A leucine on a loop near the start of the target chain was the hub of this site, with nanobody side chains gathered around it. The target was Cel12b, a probable cellulase from Mycobacterium. All structures and binding outcomes here were predicted by computer, and none was measured in an assay.

Target sequence: MGTNLPTEVGQILSAPTSIDYNYPTTGVWDASYDICLDSTPKTTGVNQQEIMIWFNHQGSIQPVGSPVGNTTIEGKNFVVWDGSNGMNNAMAYVATEPIEVWSFDVMSFVDHTATMEPITDSWYLTSIRAGLEPWSDGVGLGVDSFSAKVN

Starting nanobody: QVQLQESGGGLVQAGGSLRLSCAASGRTSSIFAMGWFRQAPGKEREFVATINWGSTRTYYTDSVKGRFTISRDNAKNTVYLQMNSLKPDDTAVYYCAALLDMFGDLDRPEDYNYWGQGTQVTVSS

Predicted starting complex, target first:
Amino acid sequence: MGTNLPTEVGQILSAPTSIDYNYPTTGVWDASYDICLDSTPKTTGVNQQEIMIWFNHQGSIQPVGSPVGNTTIEGKNFVVWDGSNGMNNAMAYVATEPIEVWSFDVMSFVDHTATMEPITDSWYLTSIRAGLEPWSDGVGLGVDSFSAKVN
Amino acid sequence: QVQLQESGGGLVQAGGSLRLSCAASGRTSSIFAMGWFRQAPGKEREFVATINWGSTRTYYTDSVKGRFTISRDNAKNTVYLQMNSLKPDDTAVYYCAALLDMFGDLDRPEDYNYWGQGTQVTVSS
């Protein structure tokens, strides 16, 4: 990512991002962001904390873990899932209504996760990724535009 | 329209402290971030610090980290810059600025939409 990452969490004022999804009508998939953090400035390997933001999904699929509550972030409502993907801690924010186009600050989710997990200002935001994640039946790209920036 | 008014500048000895204030009025709900810039004679306006209007997050230029603290009082629509351990190199006119676009660059004066008139800070050796 050409977004000046990894960057120390305490040195970030905001991480604005924008995405425009074009959802396929077939297949089993989630449309999500995948945001990673670690206590070190990792560029490879497994990060200690993963944050998923599910904009939409198709099929009987769910994030790892269990629902632990609900929250409103930047005017949208999410069910919060807390779990492990076998190698790290995973937090998922599952939108209660599908989101196709959204501009938001990634740090809003980092800050909310930090109320529940041991993220501190000395940790690093290591990556911001987004797209469709197929679970079965291959699908084409469903992202019309995507940008991310770290301030 | 947003209007910004700085206050708190003055003359101070090196090692001293000053607190600048910036009062915002008008359509303040449109502000994403508030920042401080400074301009010394013969130099370009340079970024000092910015605070997110809706969160606790801040960002500082390297030369002021650990010496300057930006804060806000949203009930008063006011941003403060506490300047400690002042150096002669901090001498400048300090400007308050408002950034409306969340995608704007924090350190580019051109991205800031509204500006105050400036307040002089002079640090004597």

Residues are numbered sequentially along each chain, with no antibody scheme. The leucine was the target's L13, contacted by the nanobody's T50, N52, R57 and Y59 in CDR2 and L106 in CDR3. Nearby, CDR3 lay against strands carrying the target's P16 to S18 and S103 to D105. Mutations always refer to the nanobody. Each round was built on and compared with the reference, the best design up to that point.

The first round tried N52W/F103G. N52 had rested against the target's L13, while F103 had covered the target's P16, T17, S18 and S103 and made a backbone hydrogen bond to its K149. With this pair, the predicted complex seemed far more loosely bound, and no reliable pose emerged. Glycine left nothing to cover the strand surface, and tryptophan may have crowded L13, but the two effects could not be separated.

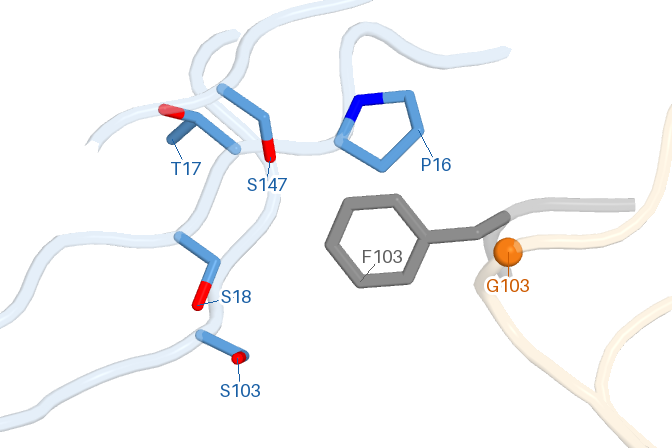
F103G laid onto the earlier design's pose near the target's P16, T17, S18 and S103, with the old side chain gray, the new residue orange and target residues blue. Only one of the repeated predictions is pictured each time, with dashes for its possible hydrogen bonds; some don't hold up in repeat predictions, and the text doesn't count them.

Next came G104W/L106T in CDR3. The backbone of G104 had hydrogen-bonded to the target's K149, and L106 had leaned on its L13 and N151. This sequence was predicted to bind much more loosely and could not be placed with confidence. Glycine can adopt backbone angles that other residues find costly, so tryptophan may have distorted the loop, though threonine could also have contributed.

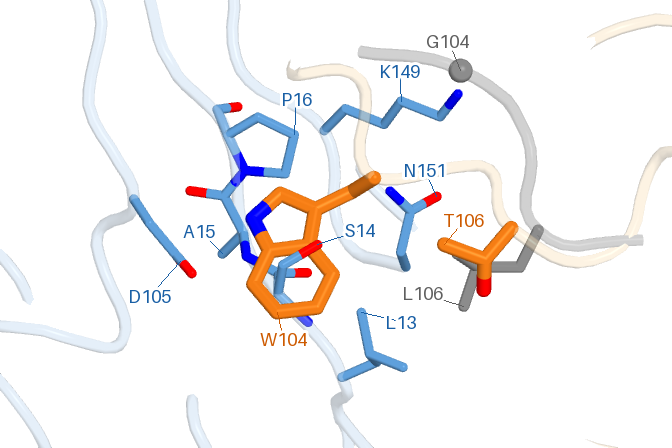
G104W/L106T laid onto the earlier design's pose, with target residues including L13, P16, K149 and N151.

Round three made the single mutation M102T. The methionine had lain against the target's P16, F104 and D105. The variant fell far short of the reference in predicted binding, with no dependable pose. Threonine is short, polar and branched near the backbone, and probably could not replace a long, flexible chain fitted against proline and phenylalanine.

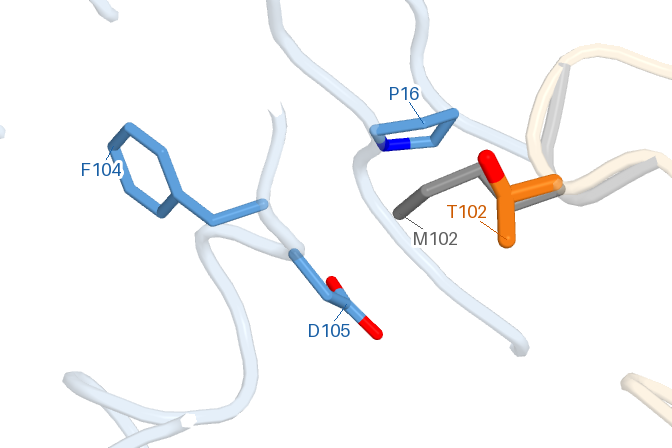
M102T with the target's P16, F104 and D105.

L106Y put an aromatic ring in place of the leucine that touched the target's L13 and N151. Computed affinity was essentially unchanged, and the reference stayed. Tyrosine kept both partners and the nanobody's M102 gained contact with the target's S103, but N52 and Y59 of CDR2 stopped packing against L13. The ring apparently fitted, with gains and losses that roughly cancelled.

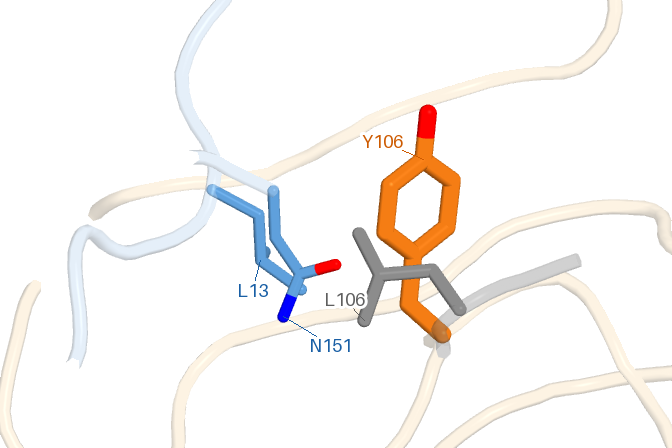
L106Y with the target's L13 and N151.

N52I/F103T returned to the asparagine beside the target's L13 and the phenylalanine over its P16 to S18 strand. The modelled complex looked far weaker and had no trustworthy pose. Isoleucine might seem a natural partner for leucine, but its effect could not be read separately. Threonine at 103 probably left much of the ring's footprint bare.

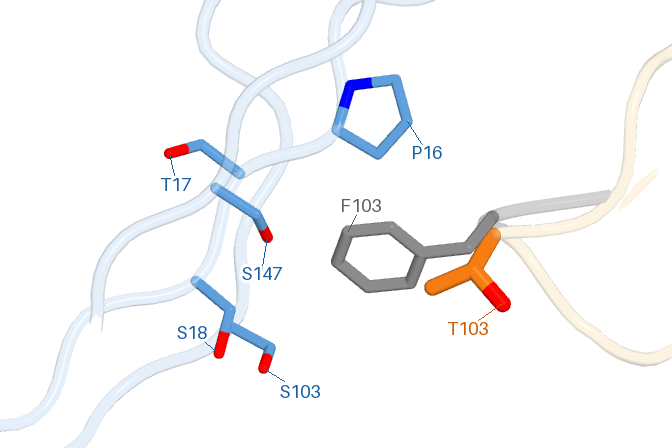
F103T laid onto the earlier design's pose, with the target's P16, T17, S18, S103 and S147.

In round six, L106A trimmed the side chain that had touched the target's L13 and N151 down to a methyl group. This sequence was predicted to bind more tightly and became the reference. A106 hydrogen-bonded through its backbone to the target's N151, while the nanobody's Y59 eased off L13. The smaller residue may have let the main chain settle closer to the target's last residue. Since tyrosine had made no difference, bulk here seemed to offer little.

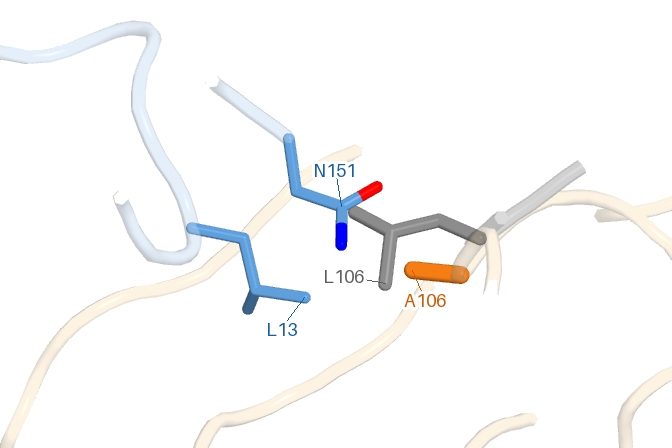
L106A with the target's L13 and N151.

On that background, F103N/D105A replaced the ring over the target's P16 to S18 and the aspartate that formed a salt bridge with its K149. The nanobody did far worse than the reference in the prediction, and its position was uncertain. Losing a broad nonpolar contact and a charge pair together was a plausible cause, though the share of each was unknown.

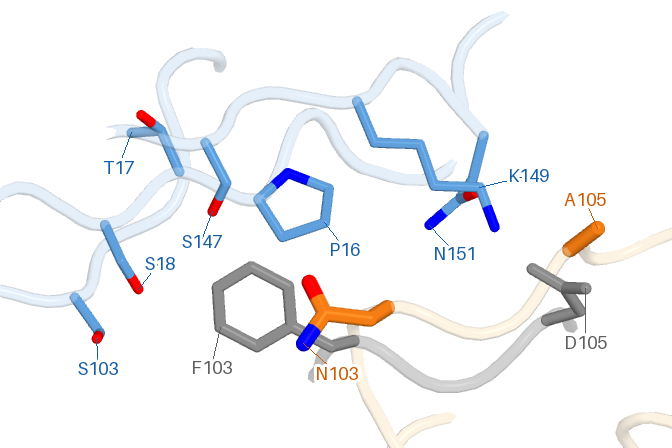
F103N/D105A with target residues including P16, T17, S18, S103 and K149.

T58H/Y59L changed neighbouring CDR2 residues at the edge of the interface. T58 had only grazed the target's G10, I12 and L13, and Y59 its Q11 and L13. The result was a gain in predicted affinity, and both mutations joined L106A in the reference. H58 kept the same faint contacts, L59 also brushed the target's N151, and the nanobody's N52 lost a hydrogen bond to the backbone of L13. These contacts did not explain the gain, and neither mutation could be credited alone.

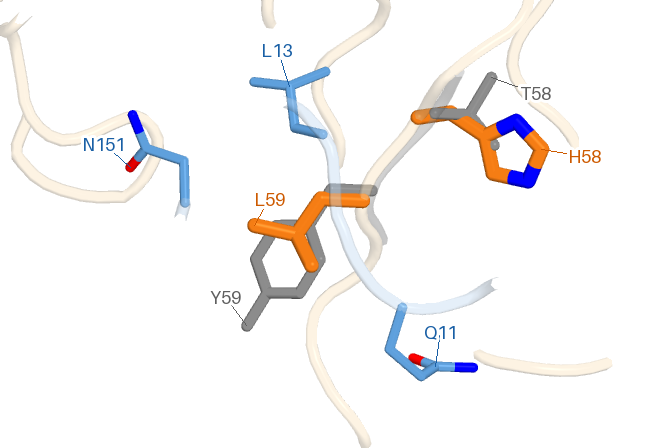
T58H/Y59L with the target's Q11, L13 and N151.

Round nine tested D105L, replacing the nanobody's salt-bridge partner for the target's K149. The predicted complex seemed more loosely bound. Leucine only skimmed the target's K149 and N151. It is close to aspartate in size and shape, so the missing negative charge was the likeliest reason.

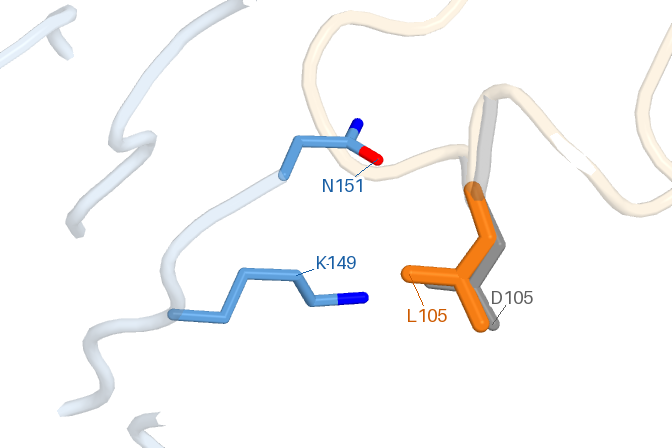
D105L with the target's K149 and N151.

F103I/G104R followed. In the current reference, F103 still covered the target's P16 to S18 and S103, and the G104 backbone bonded to its N151. The sequence was predicted to bind much more loosely. Both positions kept their backbone hydrogen bonds, but I103 lost the ring's packing. Elsewhere in the nanobody, A106 lost its bond to the target's N151, M102 gained one, and N52 regained its bond to the L13 backbone. The uncovered strand was a likely cost, and arginine may also have been unwelcome near the target's positive K149.

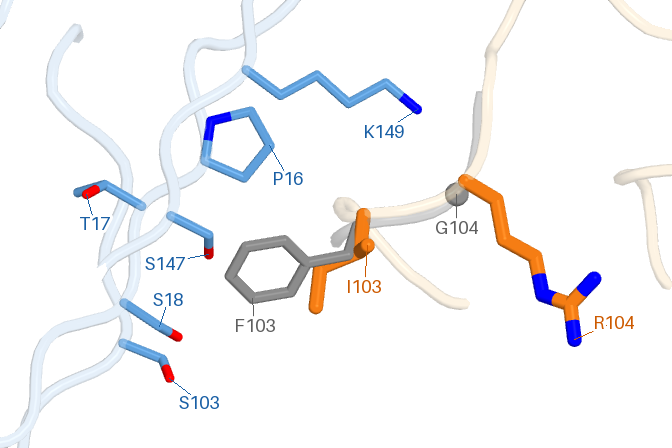
F103I/G104R with target residues including P16, T17, S18, S103 and K149.

L59I/F103Y made two conservative swaps, at the leucine lightly touching the target's Q11, L13 and N151 and at the ring on its P16 to S18 strand. Predicted binding fell far below the reference. I59 packed against Q11 and L13. Y103 contacted the target's P16, T17 and K149, kept the backbone bond to K149 and added hydrogen bonds to the backbone of T17 and S18, but no longer packed on S18 or S103. The nanobody's N52 regained its L13 bond, while M102 lost the target's D105. The hydroxyl may have shifted the ring, though isoleucine could share the blame. Extra hydrogen bonds did not guarantee a better design.

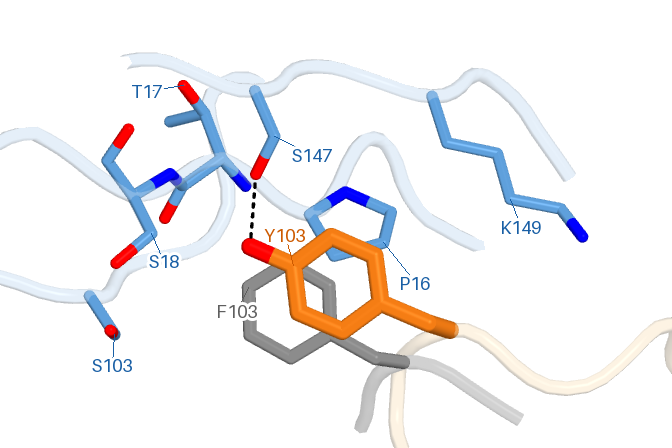
F103Y with target residues including P16, T17, S18, S103 and K149.

Round twelve moved to CDR1 with A33D, where alanine had made only slight contact with the target's L13. Computed affinity dropped. D33 and the nanobody's L59 both pressed against L13, but CDR3 loosened: M102 lost the target's D105, F103 lost its S103, and A106 lost the bond to its N151. A carboxylate pays to shed water beside a leucine, and the added bulk may have nudged the nanobody out of position.

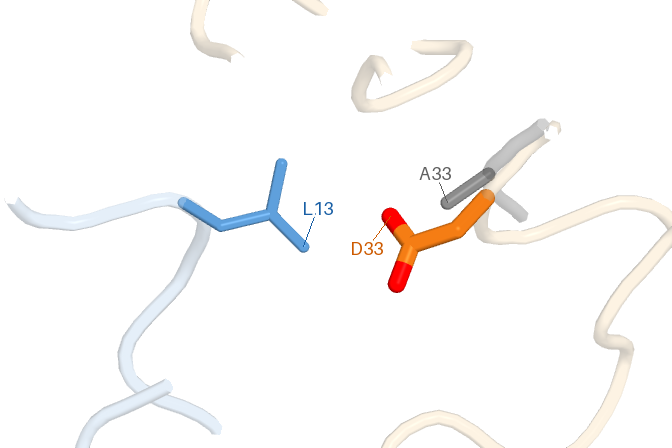
A33D with the target's L13.

M102R put a long, charged side chain where methionine had met the target's P16, F104 and D105. The modelled complex seemed less tightly bound. Arginine kept contact with the target's F104 and formed a salt bridge with its E74, but gave up P16 and D105. Its length may explain why it fared less badly than threonine had, yet the charge pair apparently did not repay the lost packing.

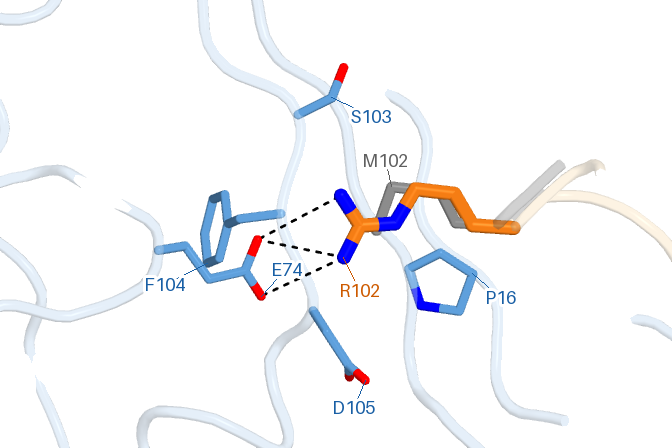
M102R with the target's P16, E74, S103, F104 and D105.

R57L/H58D altered CDR2. R57 had hydrogen-bonded to the backbone of the target's V9 and I12, lain against its L13 and M107, and formed a salt bridge with D111 on a target helix. H58 had only brushed the target loop. This sequence was predicted to bind far more loosely, with no credible pose. Leucine could supply none of arginine's polar interactions, which made R57L the stronger suspect, although H58D was never tested alone.

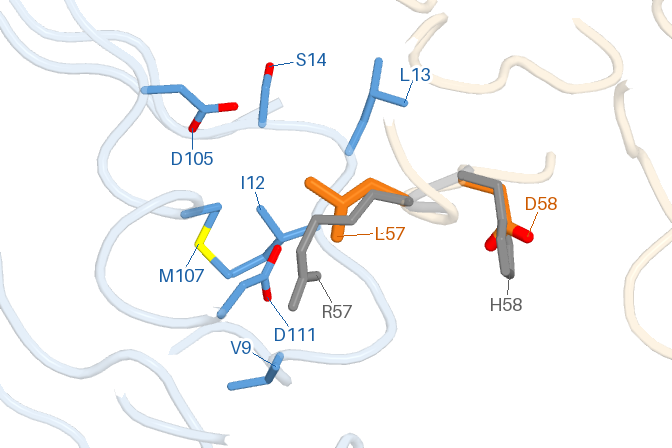
R57L/H58D laid onto the earlier design's pose, with target residues including V9, I12, L13, M107 and D111.

A33P revisited the alanine at the fringe of the target's L13. It underperformed the reference in predicted binding. P33 and the nanobody's L59 packed against L13, and N52 recovered its bond to that residue's backbone, so the contacts offered no clear reason. Proline may have strained the nanobody's backbone. As with aspartate, more contact with L13 brought no benefit.

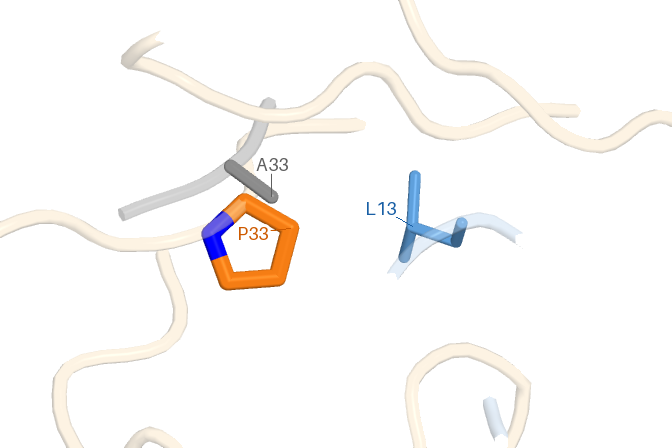
A33P with the target's L13.

L59F enlarged the leucine that lightly touched the target's Q11, L13 and N151. It brought a loss in predicted affinity. Phenylalanine still grazed Q11 and L13 but no longer N151. That small change explained little, though a rigid ring may have suited this edge less well than leucine.

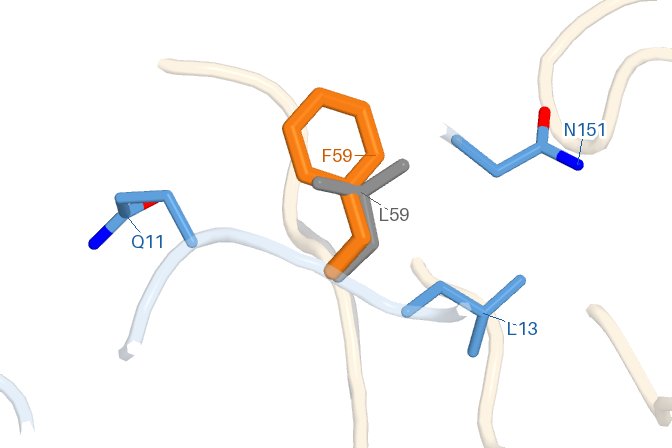
L59F with the target's Q11, L13 and N151.

Round seventeen combined A33S/N52E. A33 had been just within reach of the target's L13, and N52 of its L13, S14 and D105. The predicted complex seemed much more loosely bound. S33 made no lasting target contact. E52 packed against L13, as did the nanobody's L59, but its carboxylate came close to the target's D105. Repulsion between like charges was a plausible cause, although the serine's part was unresolved.

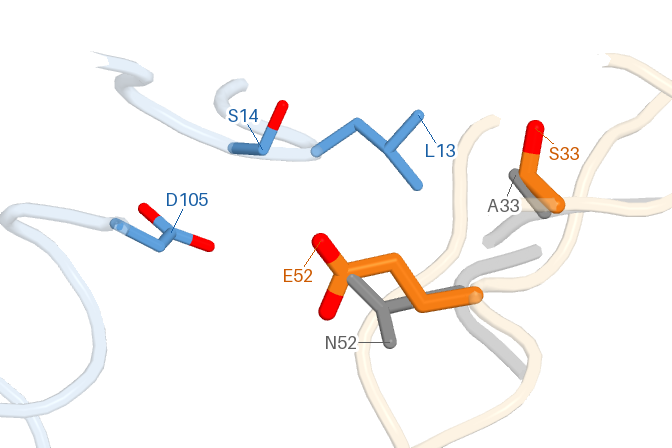
A33S/N52E with the target's L13, S14 and D105.

F103L changed only the ring that covered the target's P16, T17, S18 and S103. This sequence was predicted to bind far more loosely. Leucine kept P16 and the backbone bond to the target's K149 but lost the other packing partners, and the nanobody's M102 slipped off the target's D105. Here the loss could be traced to position 103 alone. Hydrophobicity was apparently not enough without the broad, flat ring.

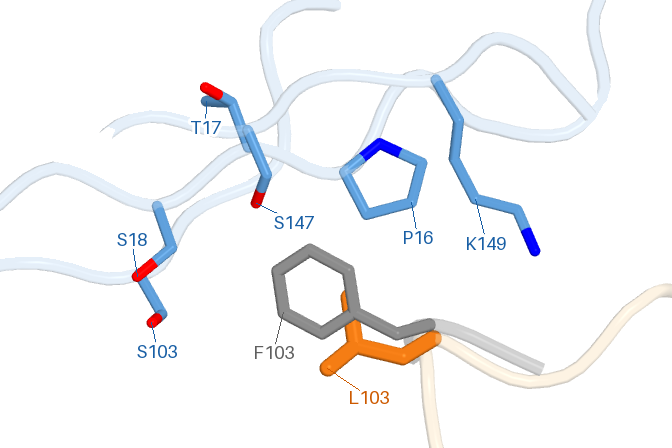
F103L with target residues including P16, T17, S18, S103 and K149.

The best design overall was the round-eight reference, carrying T58H/Y59L/L106A. It was predicted to bind far better than the starting nanobody, with a confidently modelled interface.

Final nanobody: QVQLQESGGGLVQAGGSLRLSCAASGRTSSIFAMGWFRQAPGKEREFVATINWGSTRHLYTDSVKGRFTISRDNAKNTVYLQMNSLKPDDTAVYYCAALLDMFGDADRPEDYNYWGQGTQVTVSS

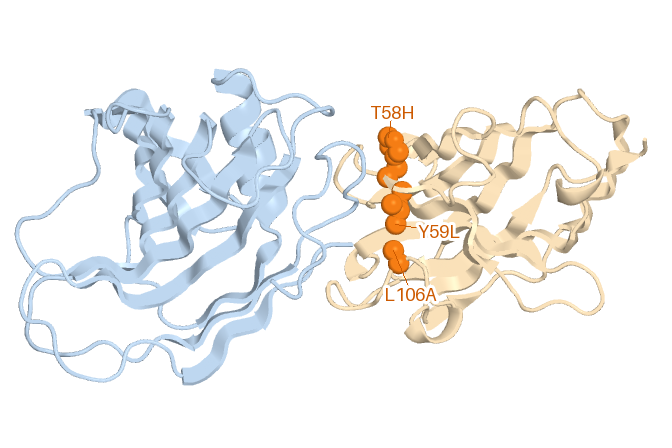
The whole final complex, with the target pale blue, the nanobody pale orange and the side chains that differ from the start as orange spheres.

On this target, the predictions favor a CDR3 with flexible, nonpolar methionine at 102 against the target's P16 and F104, phenylalanine at 103 across its P16 to S18 and S103, and a negative charge at 105 facing its K149. Single mutations supported each of these. They also favor a small residue at 106, whose backbone bonded to the target's N151, as did that of G104.

Around the target's L13, the preferred design kept R57 reaching to the loop backbone and D111, alanine at 33, and histidine and leucine at 58 and 59. The nanobody's F32 on the target's S14, T50 on L13 and framework K65 hydrogen-bonded to Q11 completed the interface, but were never varied. The case for keeping N52, R57 and G104 rested only on paired mutations.

The predictions argue against replacing F103, shortening or charging M102, and neutralizing the nanobody's D105. They also discourage aspartate or proline at 33, a ring in place of L59 and, less certainly, an acid at 52 near the target's D105. Extra contact with L13 or a new polar bond was no reliable sign of better predicted binding, especially when CDR3 packing was lost along the way.